# Shaping a minibinder against a phage protein

The target is a phage protein, or possibly one domain of it: MRVYIAGPMSGIPGFNRSEFHSAATLLSGDGHVVLNPAILPDGLEQREYMDICCAMIRCADGVYMLDGWENSAGARAENALAEKLGMVVMYQGDQFS

The starting minibinder has 63 residues: NYILYYLPERGMVVAVPAEEAVRFLRSRLRARGATLDDYRRSPALRKEIADDFAAELNRRADQ

Predicted complex (target, then binder):
């Protein structure tokens, strides 16, 4: 299925991108099509990132929540949106994933 | 199927066949005597392999 990766990206630039890319590799190996916001380059305005990410999540069948998402306002918003839309929600720490 | 990676040092996105990315992951796990479950549970192991992969992609970009 199509899976959007959500998680914390705040803090030092590039700090958590490796976690997004690691998840993309795992999900792709399981046969998913991955929508990974960490591929977006630096230098965009916040509203531009938000517009692109909203489009990605609206195209997805499910979301994969990285550990630490609870501490990110953006990731918490994406989690709530996925719940409201009835999307499949997966968690990085889940033994079933 | 392709996985896209952002290389911040070079300001570019590269596309890697998904099967190649998975083979790289498996090769690095085997070299460390680690399992896929270890990878899922260990942020440190994920970081080490991610750094190895980023170095490989940067090396290719020099061509």
């Amino acid at each position: 299925m199509r899976v959007y990766i959500a998680g914390p990206m705040s803090g030092i630039p590039g700090f958590n991108r490796s976690e997004f890319h690691s998840a993309a590799t795992l999900l792709s190996g399981d046969g998913h099509v991955v929508l990974n916001p960490a591929i977006l380059p630096d230098g965009l305005e916040q509203r531009e990132y938000m517009d692109i990410c909203c489009a990605m999540i609206r195209c997805a069948d499910g979301v994969y929540m990285l550990d630490g998402w609870e501490n990110s306002a953006g990731a918490r918003a994406e989690n709530a949106l996925a719940e409201k839309l009835g999307m499949v929600v997966m968690y990085q720490g889940d033994q079933f994933s | 199927n392709y996985i896209l990676y952002y290389l911040p040092e070079r300001g570019m996105v590269v596309a890697v066949p998904a099967e190649e990315a998975v083979r790289f992951l498996r090769s690095r796990l085997r070299a460390r005597g680690a399992t896929l479950d270890d990878y899922r549970r260990s942020p440190a192991l994920r970081k080490e392999i991610a750094d190895d992969f980023a170095a490989e992609l940067n090396r290719r970009a020099d061509q």

Every structure and binding outcome here is a computed prediction, with no experimental measurement behind it.

## Charged contacts at target E19 and R17

The first design makes the replacement R46Y in binder helix 3, and it pushes predicted binding sharply downward. R46 forms a salt bridge with target E19 and rests against target S22. With tyrosine there, the binder cannot be placed reliably on the target. Losing the positive charge opposite E19 is a likely cause, though the bulky ring may also matter. The starting sequence remains the current lead.

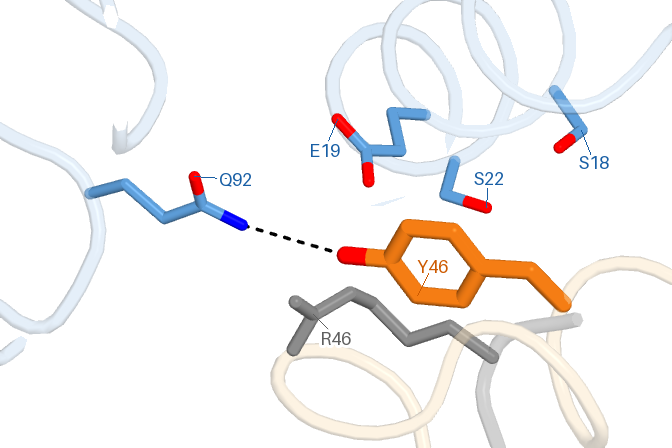
R46Y is shown with the old side chain in gray, the new one in orange, and target S18, E19, S22 and Q92 in blue. Here and below, any dashes link polar atoms that lie close in one sampled model; only those that persist from model to model count as bonds in the text.

Relative to the current lead, Y6E in strand 1 together with K47N in helix 3 makes the modelled interaction weaker. Y6 lies against target R17, I39, P41 and D42 and hydrogen-bonds to the D42 backbone. Glutamate trades all this for a salt bridge to R17, while binder position 47 merely shifts a glancing contact from target S18 to E19. Contacts elsewhere rearrange too. The lost ring is a plausible culprit, but the replacements are not separated, and neither is kept.

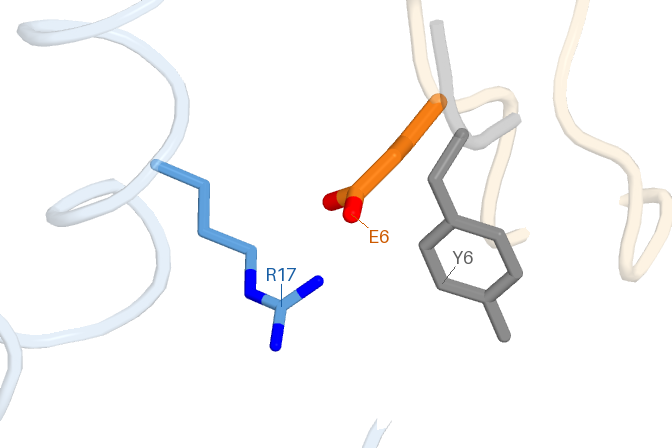
Y6E is shown beside target R17, with the old binder laid onto the new pose.

## The surface around target T25 and L26

R40F, in binder helix 2, is a predicted loss for binding. Arginine only grazes target L26 and D30, whereas phenylalanine settles against target L26, Q95 and F96. These contacts do not explain the loss, and they caution against equating more contact with a better design.

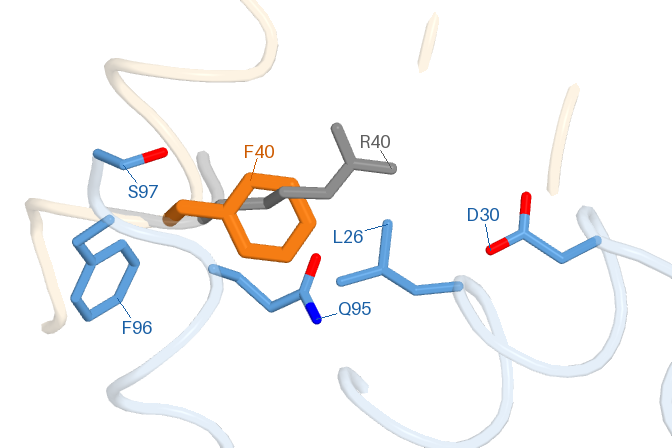
R40F is shown with target L26, D30, Q95, F96 and S97.

At the same position, R40M moves predicted binding basically nowhere. Methionine removes the charge and the faint contact with target D30, and still just brushes target L26. This suggests that the arginine's charge contributes little, and the lead is unchanged.

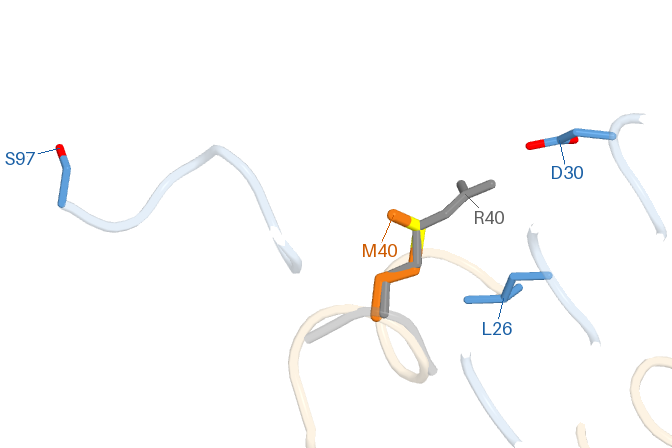
R40M appears near target L26, D30 and S97.

Compared with the current lead, Y39A in helix 2 weakens the computed interaction. Y39 hydrogen-bonds to target S22 and leans on target L26, while alanine keeps no lasting hold on the target. Tyrosine probably suits this spot because it offers both a polar tip for the serine and a nonpolar face for the leucine.

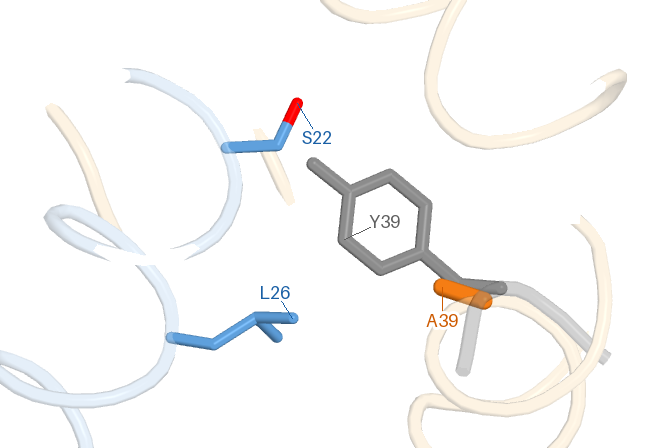
Y39A is shown opposite target S22 and L26.

Next door, R40H is predicted to be binding-neutral. Histidine sits against target L26 and F96, a closer fit than arginine's passing contacts, but earns no place in the lead. Since this smaller, more polar ring is tolerated, a ring as such is unlikely to explain the phenylalanine result.

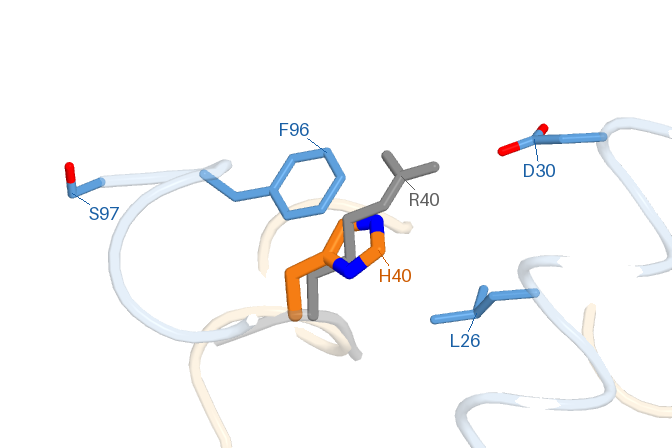
R40H is drawn with target L26, D30, F96 and S97.

L25M, in binder helix 1, leaves expected binding basically where it is. Leucine and methionine both rest on target T25, so either nonpolar chain seems adequate. An added contact between binder A50 and target S18 brings no evident benefit, and leucine stays.

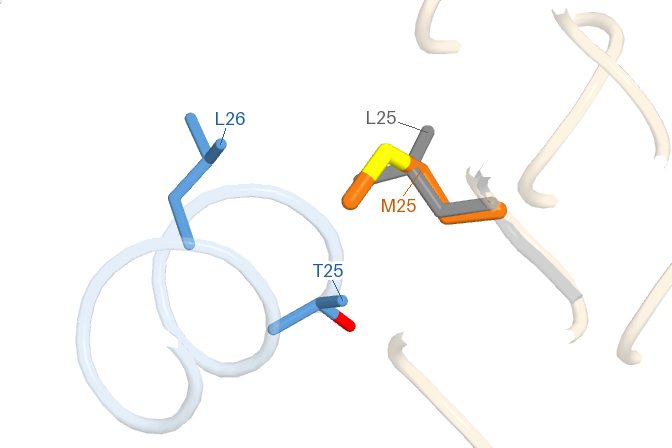
Binder L25M is shown beside target T25 and L26.

Relative to the current lead, R40K makes the modelled interaction neither stronger nor weaker. Lysine keeps the positive charge and lies along target L26 and F96, where arginine only skims the surface. Closer contact with this patch again brings no advantage, so R40 remains.

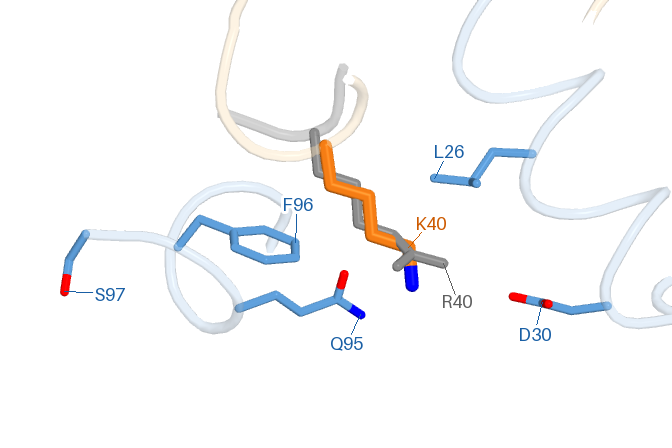
R40K appears with target L26, D30, Q95, F96 and S97.

## Binder helix 3

P43R, in helix 3, is a predicted gain for binding. Proline hardly reaches target E19. Arginine lies against it, forms a salt bridge with it and hydrogen-bonds to N16 in a target loop. Binder Y39, R46 and A50 also gain contact with target S22, E19 and S18, respectively. A long, positive hydrogen-bond donor appears well matched to this polar, acidic patch. This design becomes the current lead.

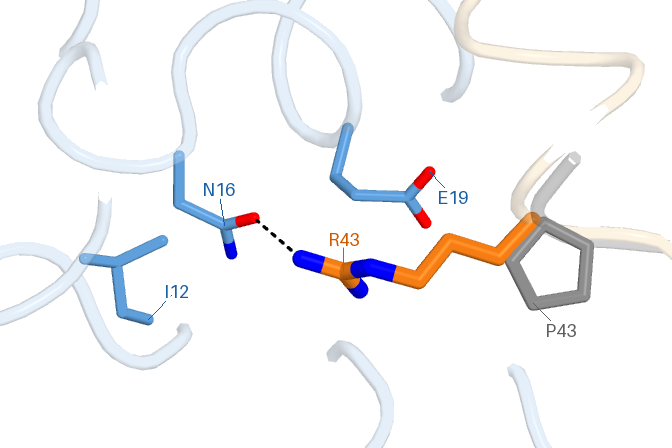
P43R is shown with target I12, N16 and E19.

On that new lead, K47V in the same helix pushes computed binding downward. Lysine lightly touches target S18, while valine meets target F15. However, the newly gained packing of binder Y39 against target S22, and of binder R46 against target E19, disappears. Valine branches close to the backbone and is less comfortable in helices, so it may disturb how this one sits. K47 stays.

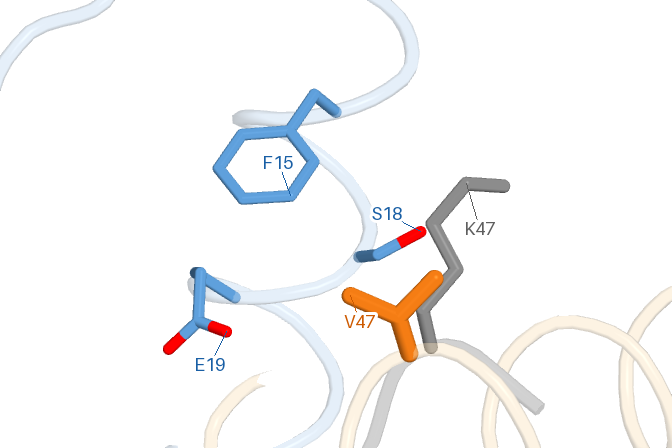
K47V is drawn near target F15, S18 and E19.

## Along the target helix from H21 to S28

Relative to the current lead, Y5W in strand 1 makes the predicted interaction stronger. Tyrosine contacts target H21 and hydrogen-bonds to target T25, while tryptophan keeps only the H21 contact. Neighboring binder Y6 also lets go of target I39, P41 and the D42 backbone. The broader ring may cover the histidine better, but the contacts alone do not account for the gain. W5 joins R43 in the current lead.

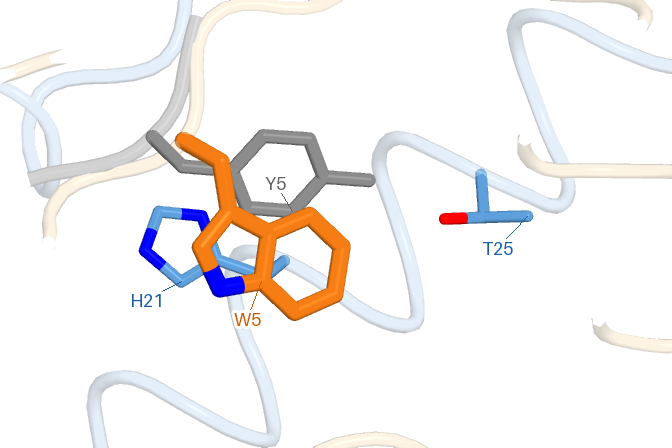
Y5W is shown beside target H21 and T25.

Y39F is a loss for modelled binding. Phenylalanine fits against target S22 and L26 but cannot make tyrosine's hydrogen bond to S22, and binder I3 loses its packing against target A24 and S28. Taken with Y39A, this suggests that the ring is not enough and the hydroxyl matters. Y39 is retained.

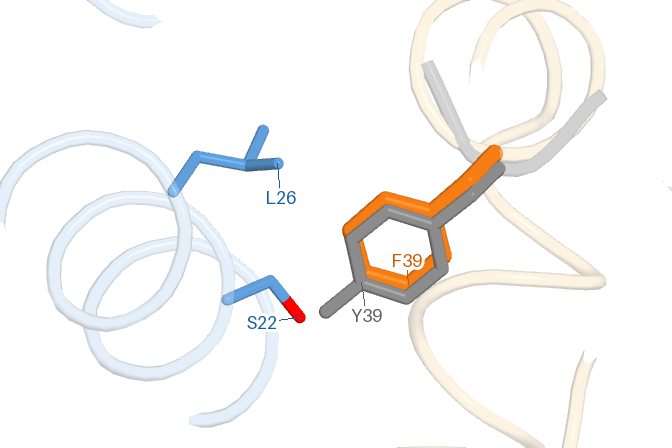
Y39F appears opposite target S22 and L26.

Together, I3F in strand 1 and R40F in helix 2 drive predicted binding far downward. In the lead, I3 nestles against target A24 and S28, and R40 grazes target L26 and S97. The new design has no dependable bound arrangement from which to read contacts. R40F was already unfavorable alone, and a ring at position 3 might crowd the target helix, but their shares cannot be assigned. Both are dropped.

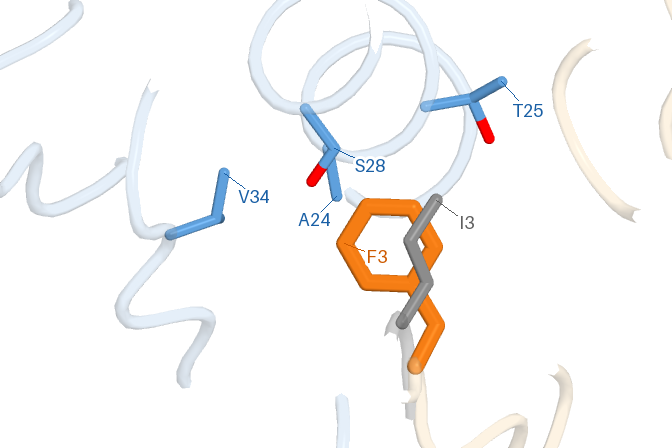
I3F is shown with target A24, T25, S28 and V34.

Against the current lead, which now carries W5 and R43, R40M leaves the computed interaction about as strong. This time methionine turns arginine's faint contacts into packing against target L26 and F96. Elsewhere, binder Y6 regains target I39 and P41, while binder R43 loses its salt bridge to target E19. These changes may offset each other, and R40 stays.

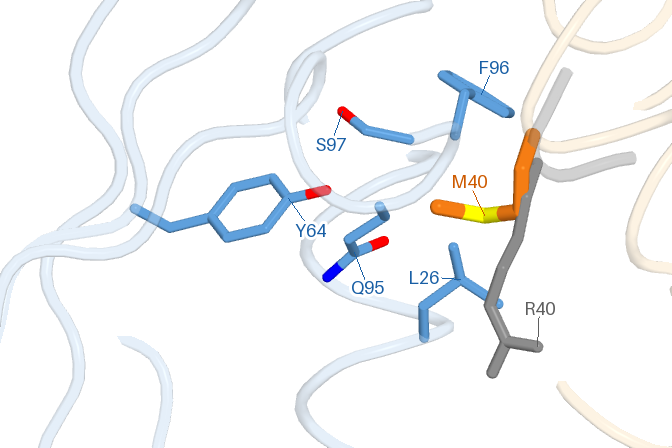
R40M is drawn with target L26, Y64, Q95, F96 and S97.

The pairing of A18S in binder helix 1 with D52E in helix 3 is a predicted gain for binding. Alanine scarcely meets target S28, whereas serine sits against it and hydrogen-bonds to it, even as binder I3 loosens from target A24 and S28. Neither acidic residue at binder position 52 holds a steady contact with the target. The new hydrogen bond is the simplest explanation, although no design isolates it. Both replacements enter the current lead.

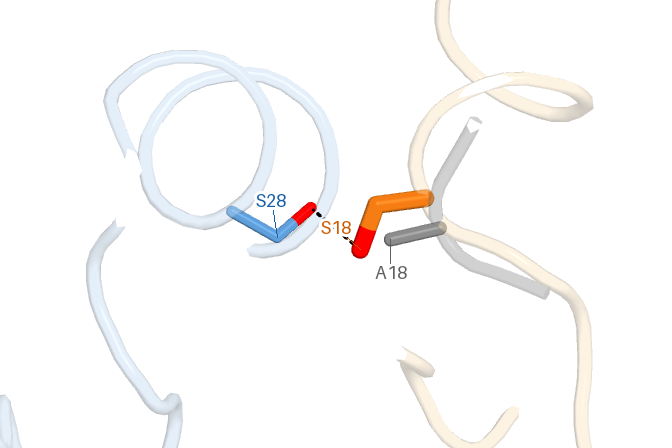
Binder A18S is shown beside target S28.

I3D, in strand 1, pushes expected binding downward. Isoleucine now only skims target A24, T25 and S28. Aspartate hydrogen-bonds to S28, but binder S18 loses its close packing against that residue. The new bond may not repay the cost of drawing a charge partly out of water, or it may interfere with the binder's serine. I3 is kept.

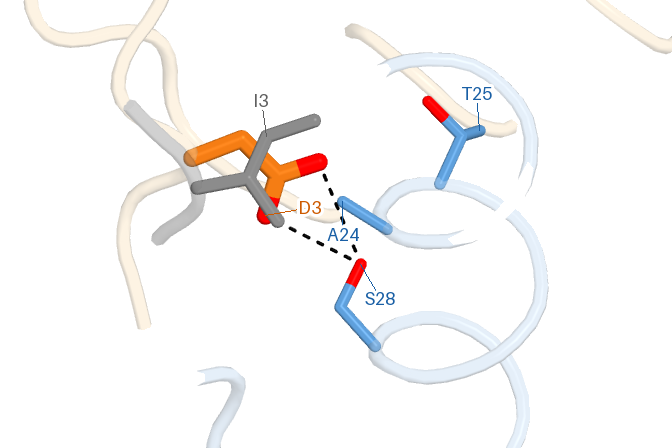
I3D appears with target A24, T25 and S28.

## The interface as a whole

The best design overall carries Y5W, A18S, P43R and D52E, and is predicted to bind far better than the starting one.

Its sequence is: NYILWYLPERGMVVAVPSEEAVRFLRSRLRARGATLDDYRRSRALRKEIADEFAAELNRRADQ

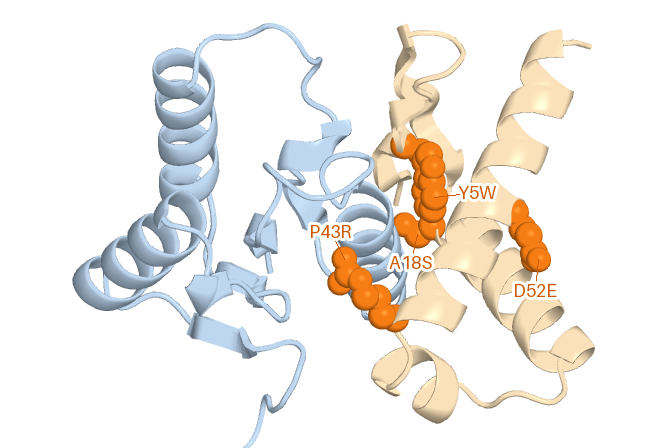
The whole final complex is shown with the target in pale blue, the binder in pale orange and the side chains that differ from the start as orange spheres.

The predictions favor long, positive side chains facing target E19. Arginines at binder positions 43 and 46 both form salt bridges there, and R43 also reaches target N16. Along the same target helix, they favor tyrosine at binder position 39, with its hydroxyl at S22 and its ring at L26, and tryptophan at position 5 against H21. Serine at binder position 18 suits target S28, though it is tested only alongside E52. On the binder's strands, the aromatic Y6 meets target R17, while the nonpolar L4 and V13, neither of which is varied, cover target I39.

There is some freedom at binder position 25, which accepts leucine or methionine, and at position 40, where arginine, lysine, histidine and methionine fare alike. The predictions argue against phenylalanine at 40, tyrosine at 46, valine at 47, aspartate at 3 and removal of the hydroxyl at 39. Glutamate at 6 and phenylalanine at 3 are also suspect, on the weaker evidence of paired replacements.